The target is a DUF3718 domain-containing protein from Gammaproteobacteria.

Target sequence (residues cited without a prefix): MKFFASILASFLVVMTLSYSPAVKSADVGALLAGICDNVAADNKGRFRKKLKEAGVKLRDIYDGISCGGQNLVRHAIKTGSAKTGAYIVKRMPASHFAGSGDAEWATGNGFADSPIVTAIAER

Starting antibody Fv (heavy chain H: and light chain L:, each numbered sequentially): VH: QITLKESGPTLVKPTQTLTLTCTFSGFSLSRKNVGASWIRQPPGKALEWLASIKNNDKKYNNPSLKSRLTVTKDTSKNQVVLTMTNMDPVDTATYYCARVLIFTSDFQFINIWGQGTLVTVSS VL: DIQMTQSPSSLSTSVGDRVTITCRASQDINQLLAWYQQKPGKAPKLLIYAASFLQSGVASRFSGSGSGTDFTFTISSLQPEDVATYFCQQSRAYPWTFGQGTKLEIK

In silico complex, binder last:
């Protein structure tokens, strides 16, 4: 990692050739943790912003998101994140939930009353 | 459920060309955040990455084998094809295809493997 | 090419024990490291990606840590079904490369 690249190459090219330091999404861990934390905080706005900043659509990368070993909708159920959880359910194809076992998992883990379970059932 | 299945010959003679097909089920290869890879594992040895093809059809081959490898994608058949020329007994291995999730240009990982197919190269 | 070196190459221990496997990259790979489990005759299974993120559906006894060049994979309490070969893989640069694997057995 070359912190200096953006400042030092600036003067070389004045410069500017420091390769666009391909501003990576700054940290892979920070991206994934940000998604998980904003869902846990029931912060729909920041959750959507994290996806937008990464340039991804939820349905495309959902299968690769894990929060403490849980898929994202189960993470939302576990954390009581009703607004963000309902948003997640609406943004996924209805067919995603058929046979997923998410509602059964929620019931078996003491979350039968979650509004997110209701949202899944209404899809 | 997403699955990958490798198909093709299990026995090939030295100097022949191997063609393997990987068929994706439960997921479309036309989606923007998906790629595929081929990996092989000689009996009792480490895994070796062979080639990848990304959602924009950009291809990457292992430099140690690059002149022998061709990878193509047919999104209408939901298939990825590996062609490997001039097979030799040292190429005897289990060949796997794998799905790659692409979160950003700099962050991607293999999240699902096919069951693998053993290819024996022998007279 | 980025070389991935695992340690140990094999390990025999008891049910309930803590297992630690290390992986070292020859160059900085940031957090772009995955850990896989492969049981005999089966395809590899992703356990951990981005060095420390547990794949959904994977048991919580599995964990990973590290960044840069030094990475650790841990099983907090070994179970009988954990008998397998474990290996790391970097995706920082092509060619993607794998560790040689650690064969885990129960004595």
């Amino acid at each position: 990692m070359k912190f200096f690249a953006s400042i030092l190459a600036s003067f070389l090219v004045v410069m500017t050739l420091s390769y666009s330091p391909a501003v990576k999404s700054a940290d892979v861990g920070a991206l994934l943790a940000g998604i998980c934390d904003n869902v846990a905080a029931d912060n729909k706005g920041r959750f959507r912003k994290k996806l937008k900043e990464a340039g991804v659509k939820l349905r495309d990368i959902y299968d690769g998101i894990s929060c403490g070993g849980q898929n994202l909708v189960r993470h939302a159920i576990k954390t009581g994140s009703a607004k963000t959880g309902a948003y997640i359910v609406k943004r996924m194809p209805a067919s995603h939930f058929a046979g997923s076992g998410d509602a059964e998992w929620a019931t078996g883990n003491g979350f039968a009353d979650s509004p997110i379970v209701t949202a899944i059932a209404e899809r | 459920q997403i699955t990958l299945k490798e198909s093709g010959p299990t026995l090939v003679k030295p100097t022949q060309t191997l063609t393997l097909t990987c068929t994706f089920s439960g997921f479309s290869l036309s989606r923007k955040n998906v790629g595929a890879s081929w990996i092989r594992q000689p009996p009792g040895k480490a895994l070796e990455w062979l080639a990848s093809i990304k959602n924009n059809d950009k291809k990457y081959n292992n430099p140690s084998l690059k002149s022998r490898l061709t990878v193509t994608k047919d999104t209408s058949k939901n298939q990825v094809v590996l062609t490997m020329t001039n097979m030799d007994p040292v190429d005897t291995a289990t060949y796997y295809c794998a799905r790659v999730l692409i979160f950003t240009s700099d962050f991607q990982f293999i999240n699902i493997w096919g069951q693998g197919t053993l290819v024996t190269v022998s007279s | 090419d980025i070389q991935m070196t695992q340690s140990p190459s094999s390990l025999s221990t008891s049910v309930g024990d803590r297992v630690t496997i290390t992986c070292r990259a020859s160059q900085d790979i940031n957090q772009l490291l995955a850990w896989y489990q492969q049981k005999p005759g089966k395809a590899p299974k992703l356990l951990i990606y981005a060095a420390s993120f547990l794949q959904s559906g994977v048991a919580s006894r599995f964990s990973g840590s590290g960044s840069g060049t030094d990475f650790t994979f841990t099983i907090s309490s070994l179970q009988p079904e954990d008998v397998a070969t474990y290996f790391c893989q970097q995706s920082r640069a092509y060619p993607w490369t794998f560790g040689q694997g650690t064969k885990l057995e129960i004595k």

All structures and binding outcomes described here are computed predictions, and none has been measured in an experiment.

## Variant 1: L:F53L

The replacement L:F53L, in CDR-L2, is predicted to weaken binding relative to the starting design. The phenylalanine ring lies against G29 and L32 on a target helix. Leucine keeps the contact with L32 but loses G29, and a new contact between the binder's L:L32 and target S25 does not make up the difference. Glycine leaves a shallow spot on a helix surface, which a broad ring probably covers better than a branched side chain can. L:F53 stays.

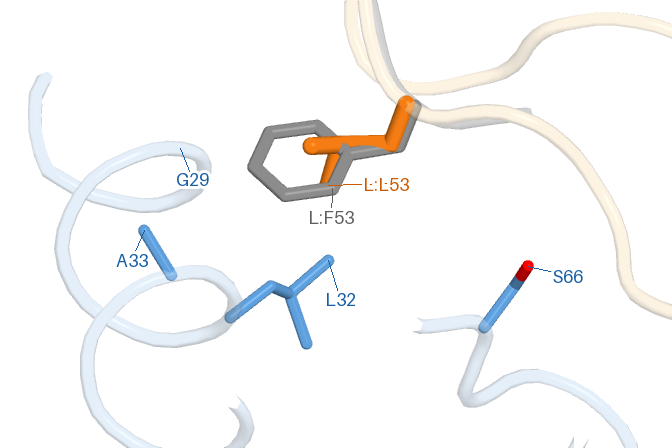
L:F53L beside target G29, L32, A33 and S66, with the old side chain in gray, the new one in orange and the target residues in blue. In every panel, a dashed line is a polar contact in that particular model; the description keeps to bonds found in a majority of the models.

## Variant 2: H:F109H and L:F53T

Combining H:F109H in CDR-H3 with L:F53T gives a variant that underperforms the starting design in silico. H:F109 rests on target G64, which the smaller, more polar histidine only grazes. Threonine at L:53, like leucine, reaches target L32 but not G29. Each replacement thus takes a phenyl ring away from a glycine, although their shares of the loss cannot be separated. Neither is kept.

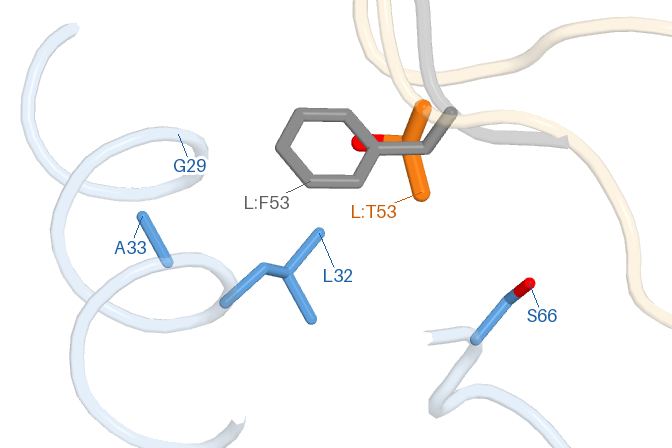
L:F53T with target G29, L32, A33 and S66.

## Variant 3: H:F103Y

H:F103Y, in CDR-H3, is predicted to be severely damaging. In the starting design, this phenylalanine sits among target L32, I61, G64 and I65, a largely hydrophobic cluster. The variant yields no reliable model of the complex, so its contacts cannot be described. A plausible inference is that the added hydroxyl finds too little room, or no partner to repay the cost of leaving water. The phenylalanine is retained.

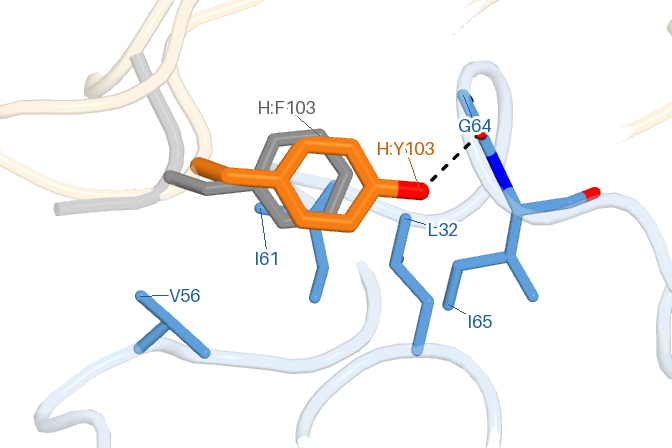
H:F103Y with target L32, V56, I61, G64 and I65.

## Variant 4: H:L101K

In the same loop, H:L101K is predicted to weaken binding greatly. The original leucine makes only glancing contact with target D60, D63 and G64. Two nearby aspartates might seem to invite a lysine, yet the variant cannot be placed on the target with confidence. Leucine may help shape CDR-H3 through nonpolar packing, a role that its sparse target contacts would not reveal. The replacement is dropped.

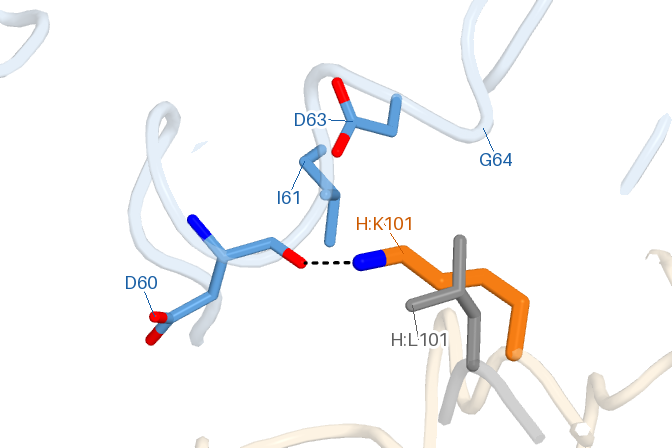
H:L101K with target D60, I61, D63 and G64.

## Variant 5: H:L101T and L:Y49W

H:L101T together with the framework replacement L:Y49W underperforms the starting design in silico by a wide margin. Whereas H:L101 only brushes the target, L:Y49 lies against L32 and S66 and hydrogen bonds to the backbone of G64 and S66. Tryptophan lacks the tyrosine hydroxyl, and threonine offers less nonpolar surface than leucine. With two changes and no dependable bound structure, this variant alone cannot show which matters more. The starting design remains the best design so far.

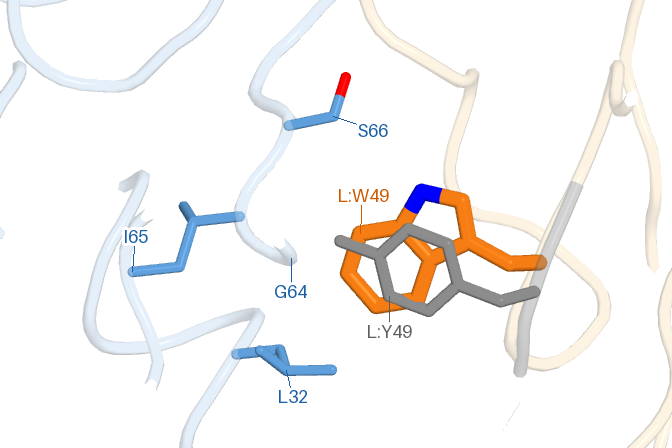
L:Y49W with target L32, G64, I65 and S66.

## Variant 6: H:N33R

H:N33R, in CDR-H1, is predicted to strengthen binding. Asparagine touches only target D60. Arginine keeps that contact, extends along V56 and hydrogen bonds to the backbone of G55, while nearby H:R31 gains a salt bridge with D63.

The benefit probably comes from reach, since arginine offers a long stem for packing and hydrogen bond donors at its tip. Its positive charge should also suit this acidic stretch, though it makes no salt bridge of its own in the model. This variant becomes the best design so far.

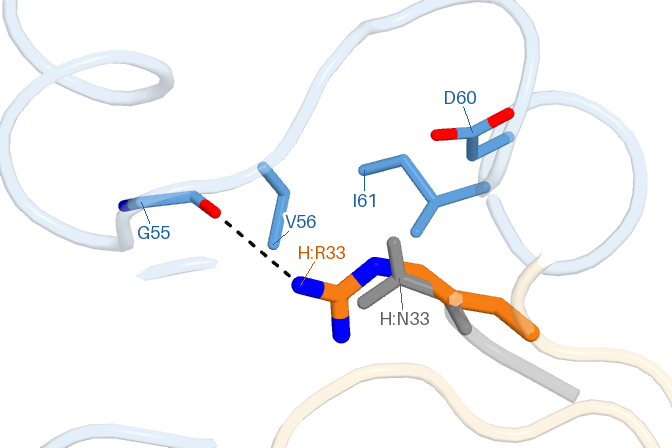
H:N33R with target G55, V56, D60 and I61.

## Variant 7: H:K54L

With H:K54L added in CDR-H2, the design outperforms its H:N33R parent in silico. Neither lysine nor leucine makes a lasting contact with the target, so the contacts do not explain the gain. Removing a positive charge near H:R33, or improving packing within the antibody, could help indirectly, but both ideas are conjecture. H:K54L is carried forward with H:N33R.

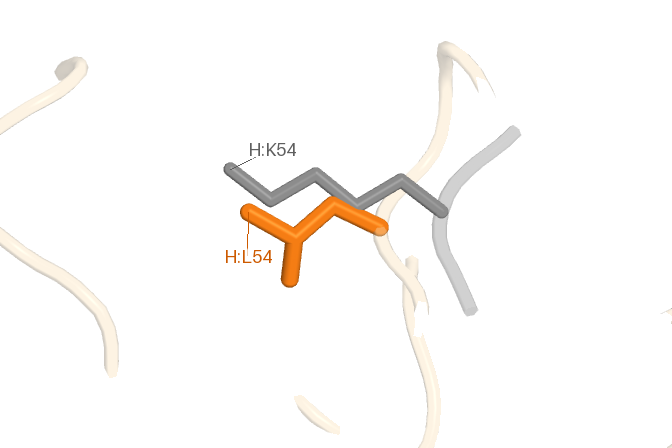
H:K54L, with no target residue near enough to be drawn.

## Variant 8: H:R33L

Against the best design so far, H:R33L is predicted to be damaging. Leucine still touches target D60, but the packing against V56 and the hydrogen bond to the G55 backbone disappear, leaving the same footprint that asparagine had. A polar and a nonpolar side chain have now both stopped at D60, which supports the view that this position benefits from length combined with a donor at the tip. H:R33 stays.

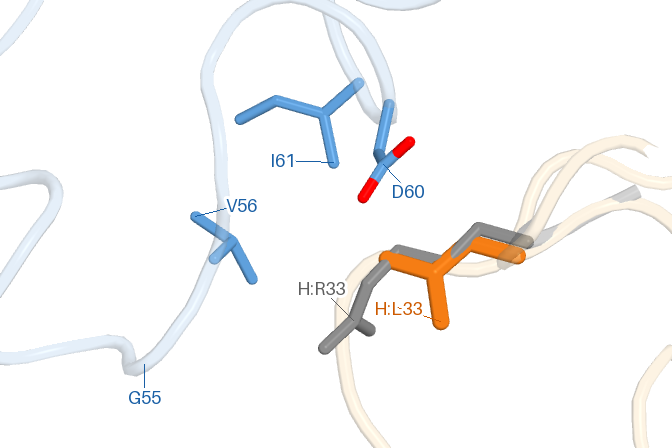
H:R33L with target G55, V56, D60 and I61.

## Variant 9: H:L101T

Made on its own, H:L101T is predicted to weaken binding. In the best design so far, the leucine rests against target D63; the shorter threonine loses that contact and merely skims G64. Since lysine also fares poorly here, the position seems to need nonpolar bulk despite its acidic neighbours, perhaps to fill the space between loop and helix. Leucine is kept.

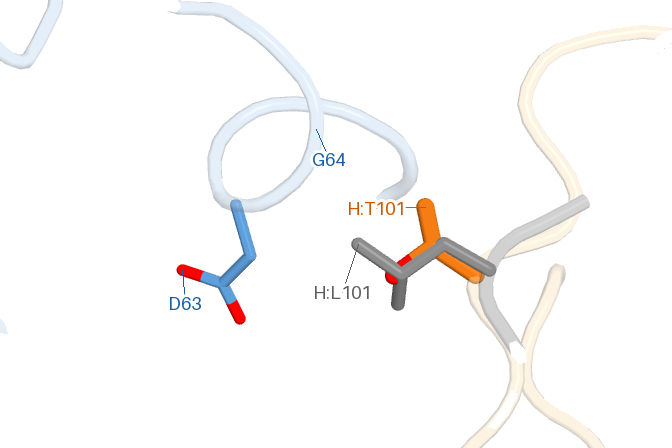
H:L101T with target D63 and G64.

## Variant 10: L:Y49W

L:Y49W alone is predicted to weaken binding sharply. Tryptophan touches more of the target than tyrosine does, adding G64 and I65 to its packing against L32 and S66. It forms a hydrogen bond to S66, but the bonds to the backbone of G64 and S66 are gone, and L:S56 also loses its hydrogen bonds to S66.

The larger ring appears to disturb a closely fitted polar network, and extra packing does not compensate. It may also account for much of the loss in variant 5, although that had a different parent. L:Y49 is retained.

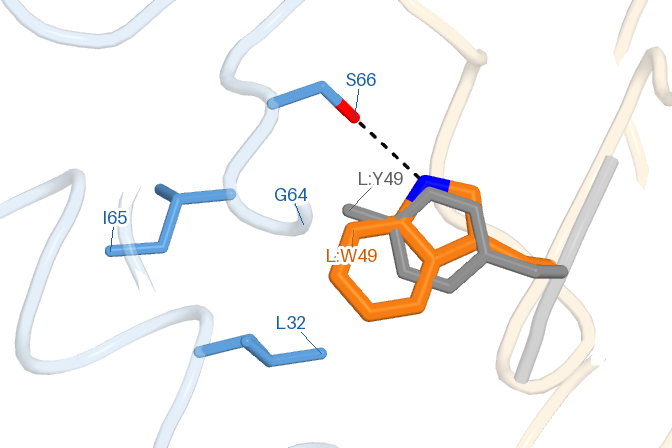
L:Y49W alongside target L32, G64, I65 and S66.

## Variant 11: H:F103Y

Now made in the design carrying H:N33R and H:K54L, H:F103Y again underperforms heavily in silico. This time its contacts can be examined. Tyrosine stays against target L32 and I61 but loses G64 and I65, and a hydrogen bond between L:S56 and S66 also disappears. This fits the idea that the hydrophobic cluster cannot accommodate the hydroxyl without the ring shifting. The gains elsewhere do not rescue the replacement, and it is discarded.

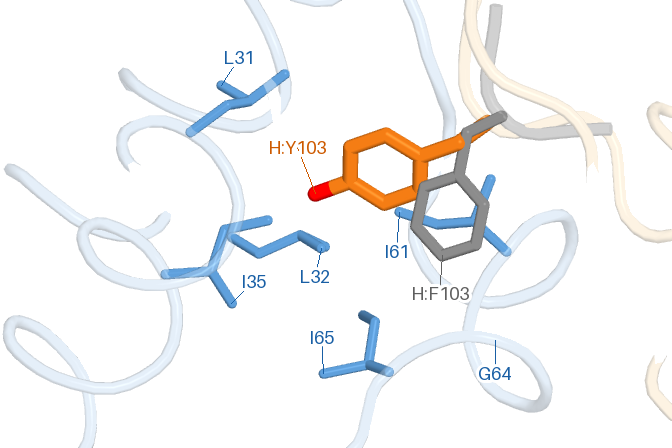
H:F103Y with target L31, L32, I35, I61, G64 and I65.

## Variant 12: L:Q31F

The CDR-L1 replacement L:Q31F is predicted to be damaging. Glutamine lies against target V28 and hydrogen bonds to the backbone of G29. Phenylalanine cannot make that side-chain bond and only brushes S25 and A26.

Although L:N30 picks up a contact with S25, L:Y49 loses its packing against target L32, L:F53 loses A33, and L:S56 loses a hydrogen bond to S66. Such scattered changes suggest that the glutamine helps seat the light chain on the helix. L:Q31 stays.

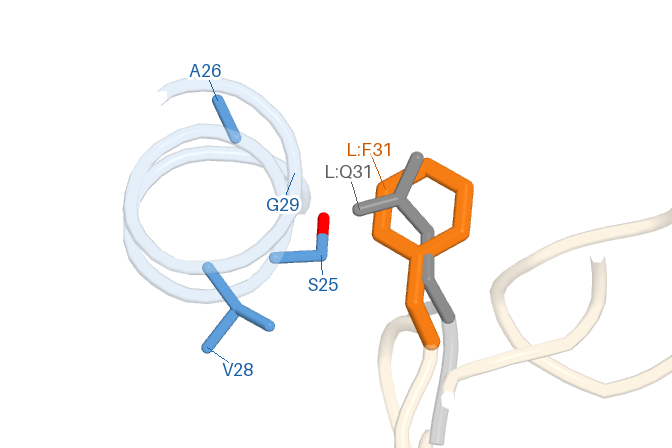
L:Q31F with target S25, A26, V28 and G29.

## Variant 13: L:Y49L

L:Y49L underperforms the best design so far in silico. Leucine scarcely reaches target G64 and reproduces neither the tyrosine's packing against L32 and S66 nor its hydrogen bonds to the backbone. Elsewhere, L:L32 gains a contact with V28 and L:S56 loses a hydrogen bond to S66.

The penalty is smaller than with tryptophan, possibly because a gap is easier to accommodate than excess bulk. Tyrosine, with a ring of suitable size and a well-placed hydroxyl, is kept.

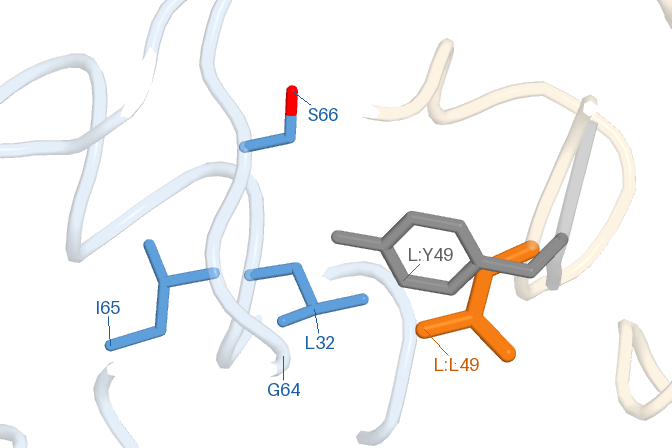
L:Y49L with target L32, G64, I65 and S66.

## Variant 14: H:T104S and L:N30D

Pairing H:T104S in CDR-H3 with L:N30D in CDR-L1 is predicted to be advantageous. Neither original residue has a persistent contact with the target. H:S104 now touches V23 and hydrogen bonds to its backbone, while L:D30 hydrogen bonds to S25 and lies against S25 and A26. Serine, lacking threonine's methyl group, may approach the backbone more easily. Aspartate plausibly suits the start of the helix at S25, because the first turn of a helix generally favors a nearby negative charge.

The wider interface also adjusts. H:R33 gains packing against I61, H:R99 against D63 and H:D106 against K24. In exchange, H:F103 leaves target L32, L:Y49 loses its packing against S66, and the backbone of L:S56 no longer bonds to S66. Neither replacement is tested alone, so the credit belongs to the pair, and both are kept.

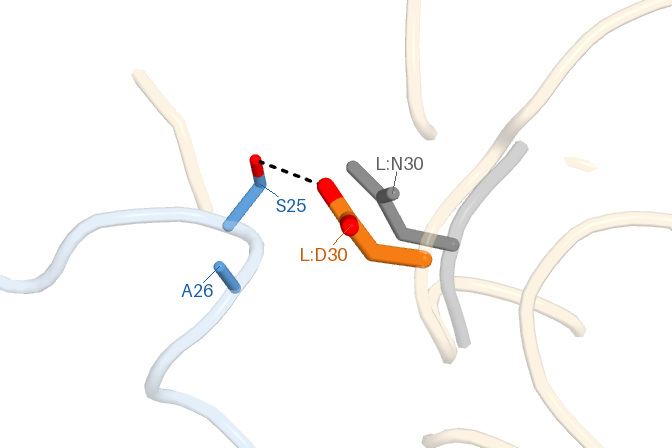
L:N30D with target S25 and A26.

## The resulting design

The best design overall carries H:N33R, H:K54L, H:T104S and L:N30D. It far outperforms the starting design in silico, and its interface is modelled with confidence.

Final sequence: VH: QITLKESGPTLVKPTQTLTLTCTFSGFSLSRKRVGASWIRQPPGKALEWLASILNNDKKYNNPSLKSRLTVTKDTSKNQVVLTMTNMDPVDTATYYCARVLIFSSDFQFINIWGQGTLVTVSS VL: DIQMTQSPSSLSTSVGDRVTITCRASQDIDQLLAWYQQKPGKAPKLLIYAASFLQSGVASRFSGSGSGTDFTFTISSLQPEDVATYFCQQSRAYPWTFGQGTKLEIK

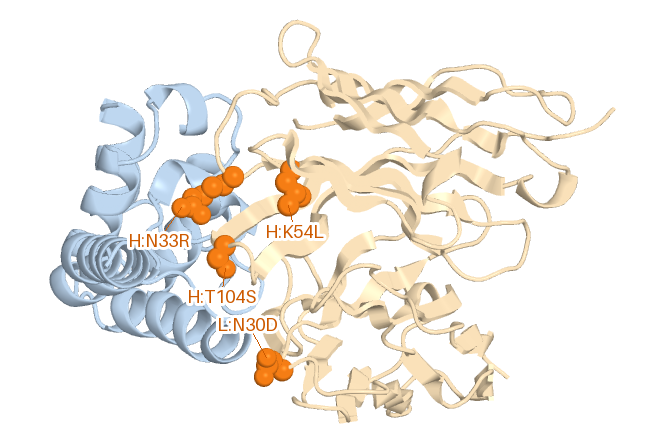
The whole final complex, with the target in pale blue, the binder in pale orange and the side chains that differ from the start as orange spheres.

## What this target wants from a binder

The predictions favor an aromatic core facing target V28 to A33 and I61 to S66. H:F103 fits against I61, G64 and I65, while L:F53 covers G29, L32 and A33. L:Y49 joins packing against target L32 with hydrogen bonds to the G64 and S66 backbone. H:F107 and H:F109 extend this surface, though the first is never varied and the second only as part of a pair.

Around the core, the favored side chains are mostly polar ones that reach the target's backbone: a long arginine at H:33 for G55, and glutamine at L:31 for the helix beginning at S25. A small serine at H:104 and an aspartate at L:30 are favored together near V23 to A26. The salt bridge from H:R99 to D63 and the backbone bonds from L:L54 to S66 and L:G57 to G69 appear in both the starting and final models, but are untested. Leucine is preferred at H:101 and, for reasons the contacts leave open, over lysine at H:54.

The predictions argue most strongly against a hydroxyl on the ring at H:103, tryptophan at L:49 and lysine at H:101. They also disfavor smaller, nonaromatic side chains at L:49 and L:53, threonine at H:101, and trading the hydrogen bonding groups at H:33 and L:31 for hydrophobic ones.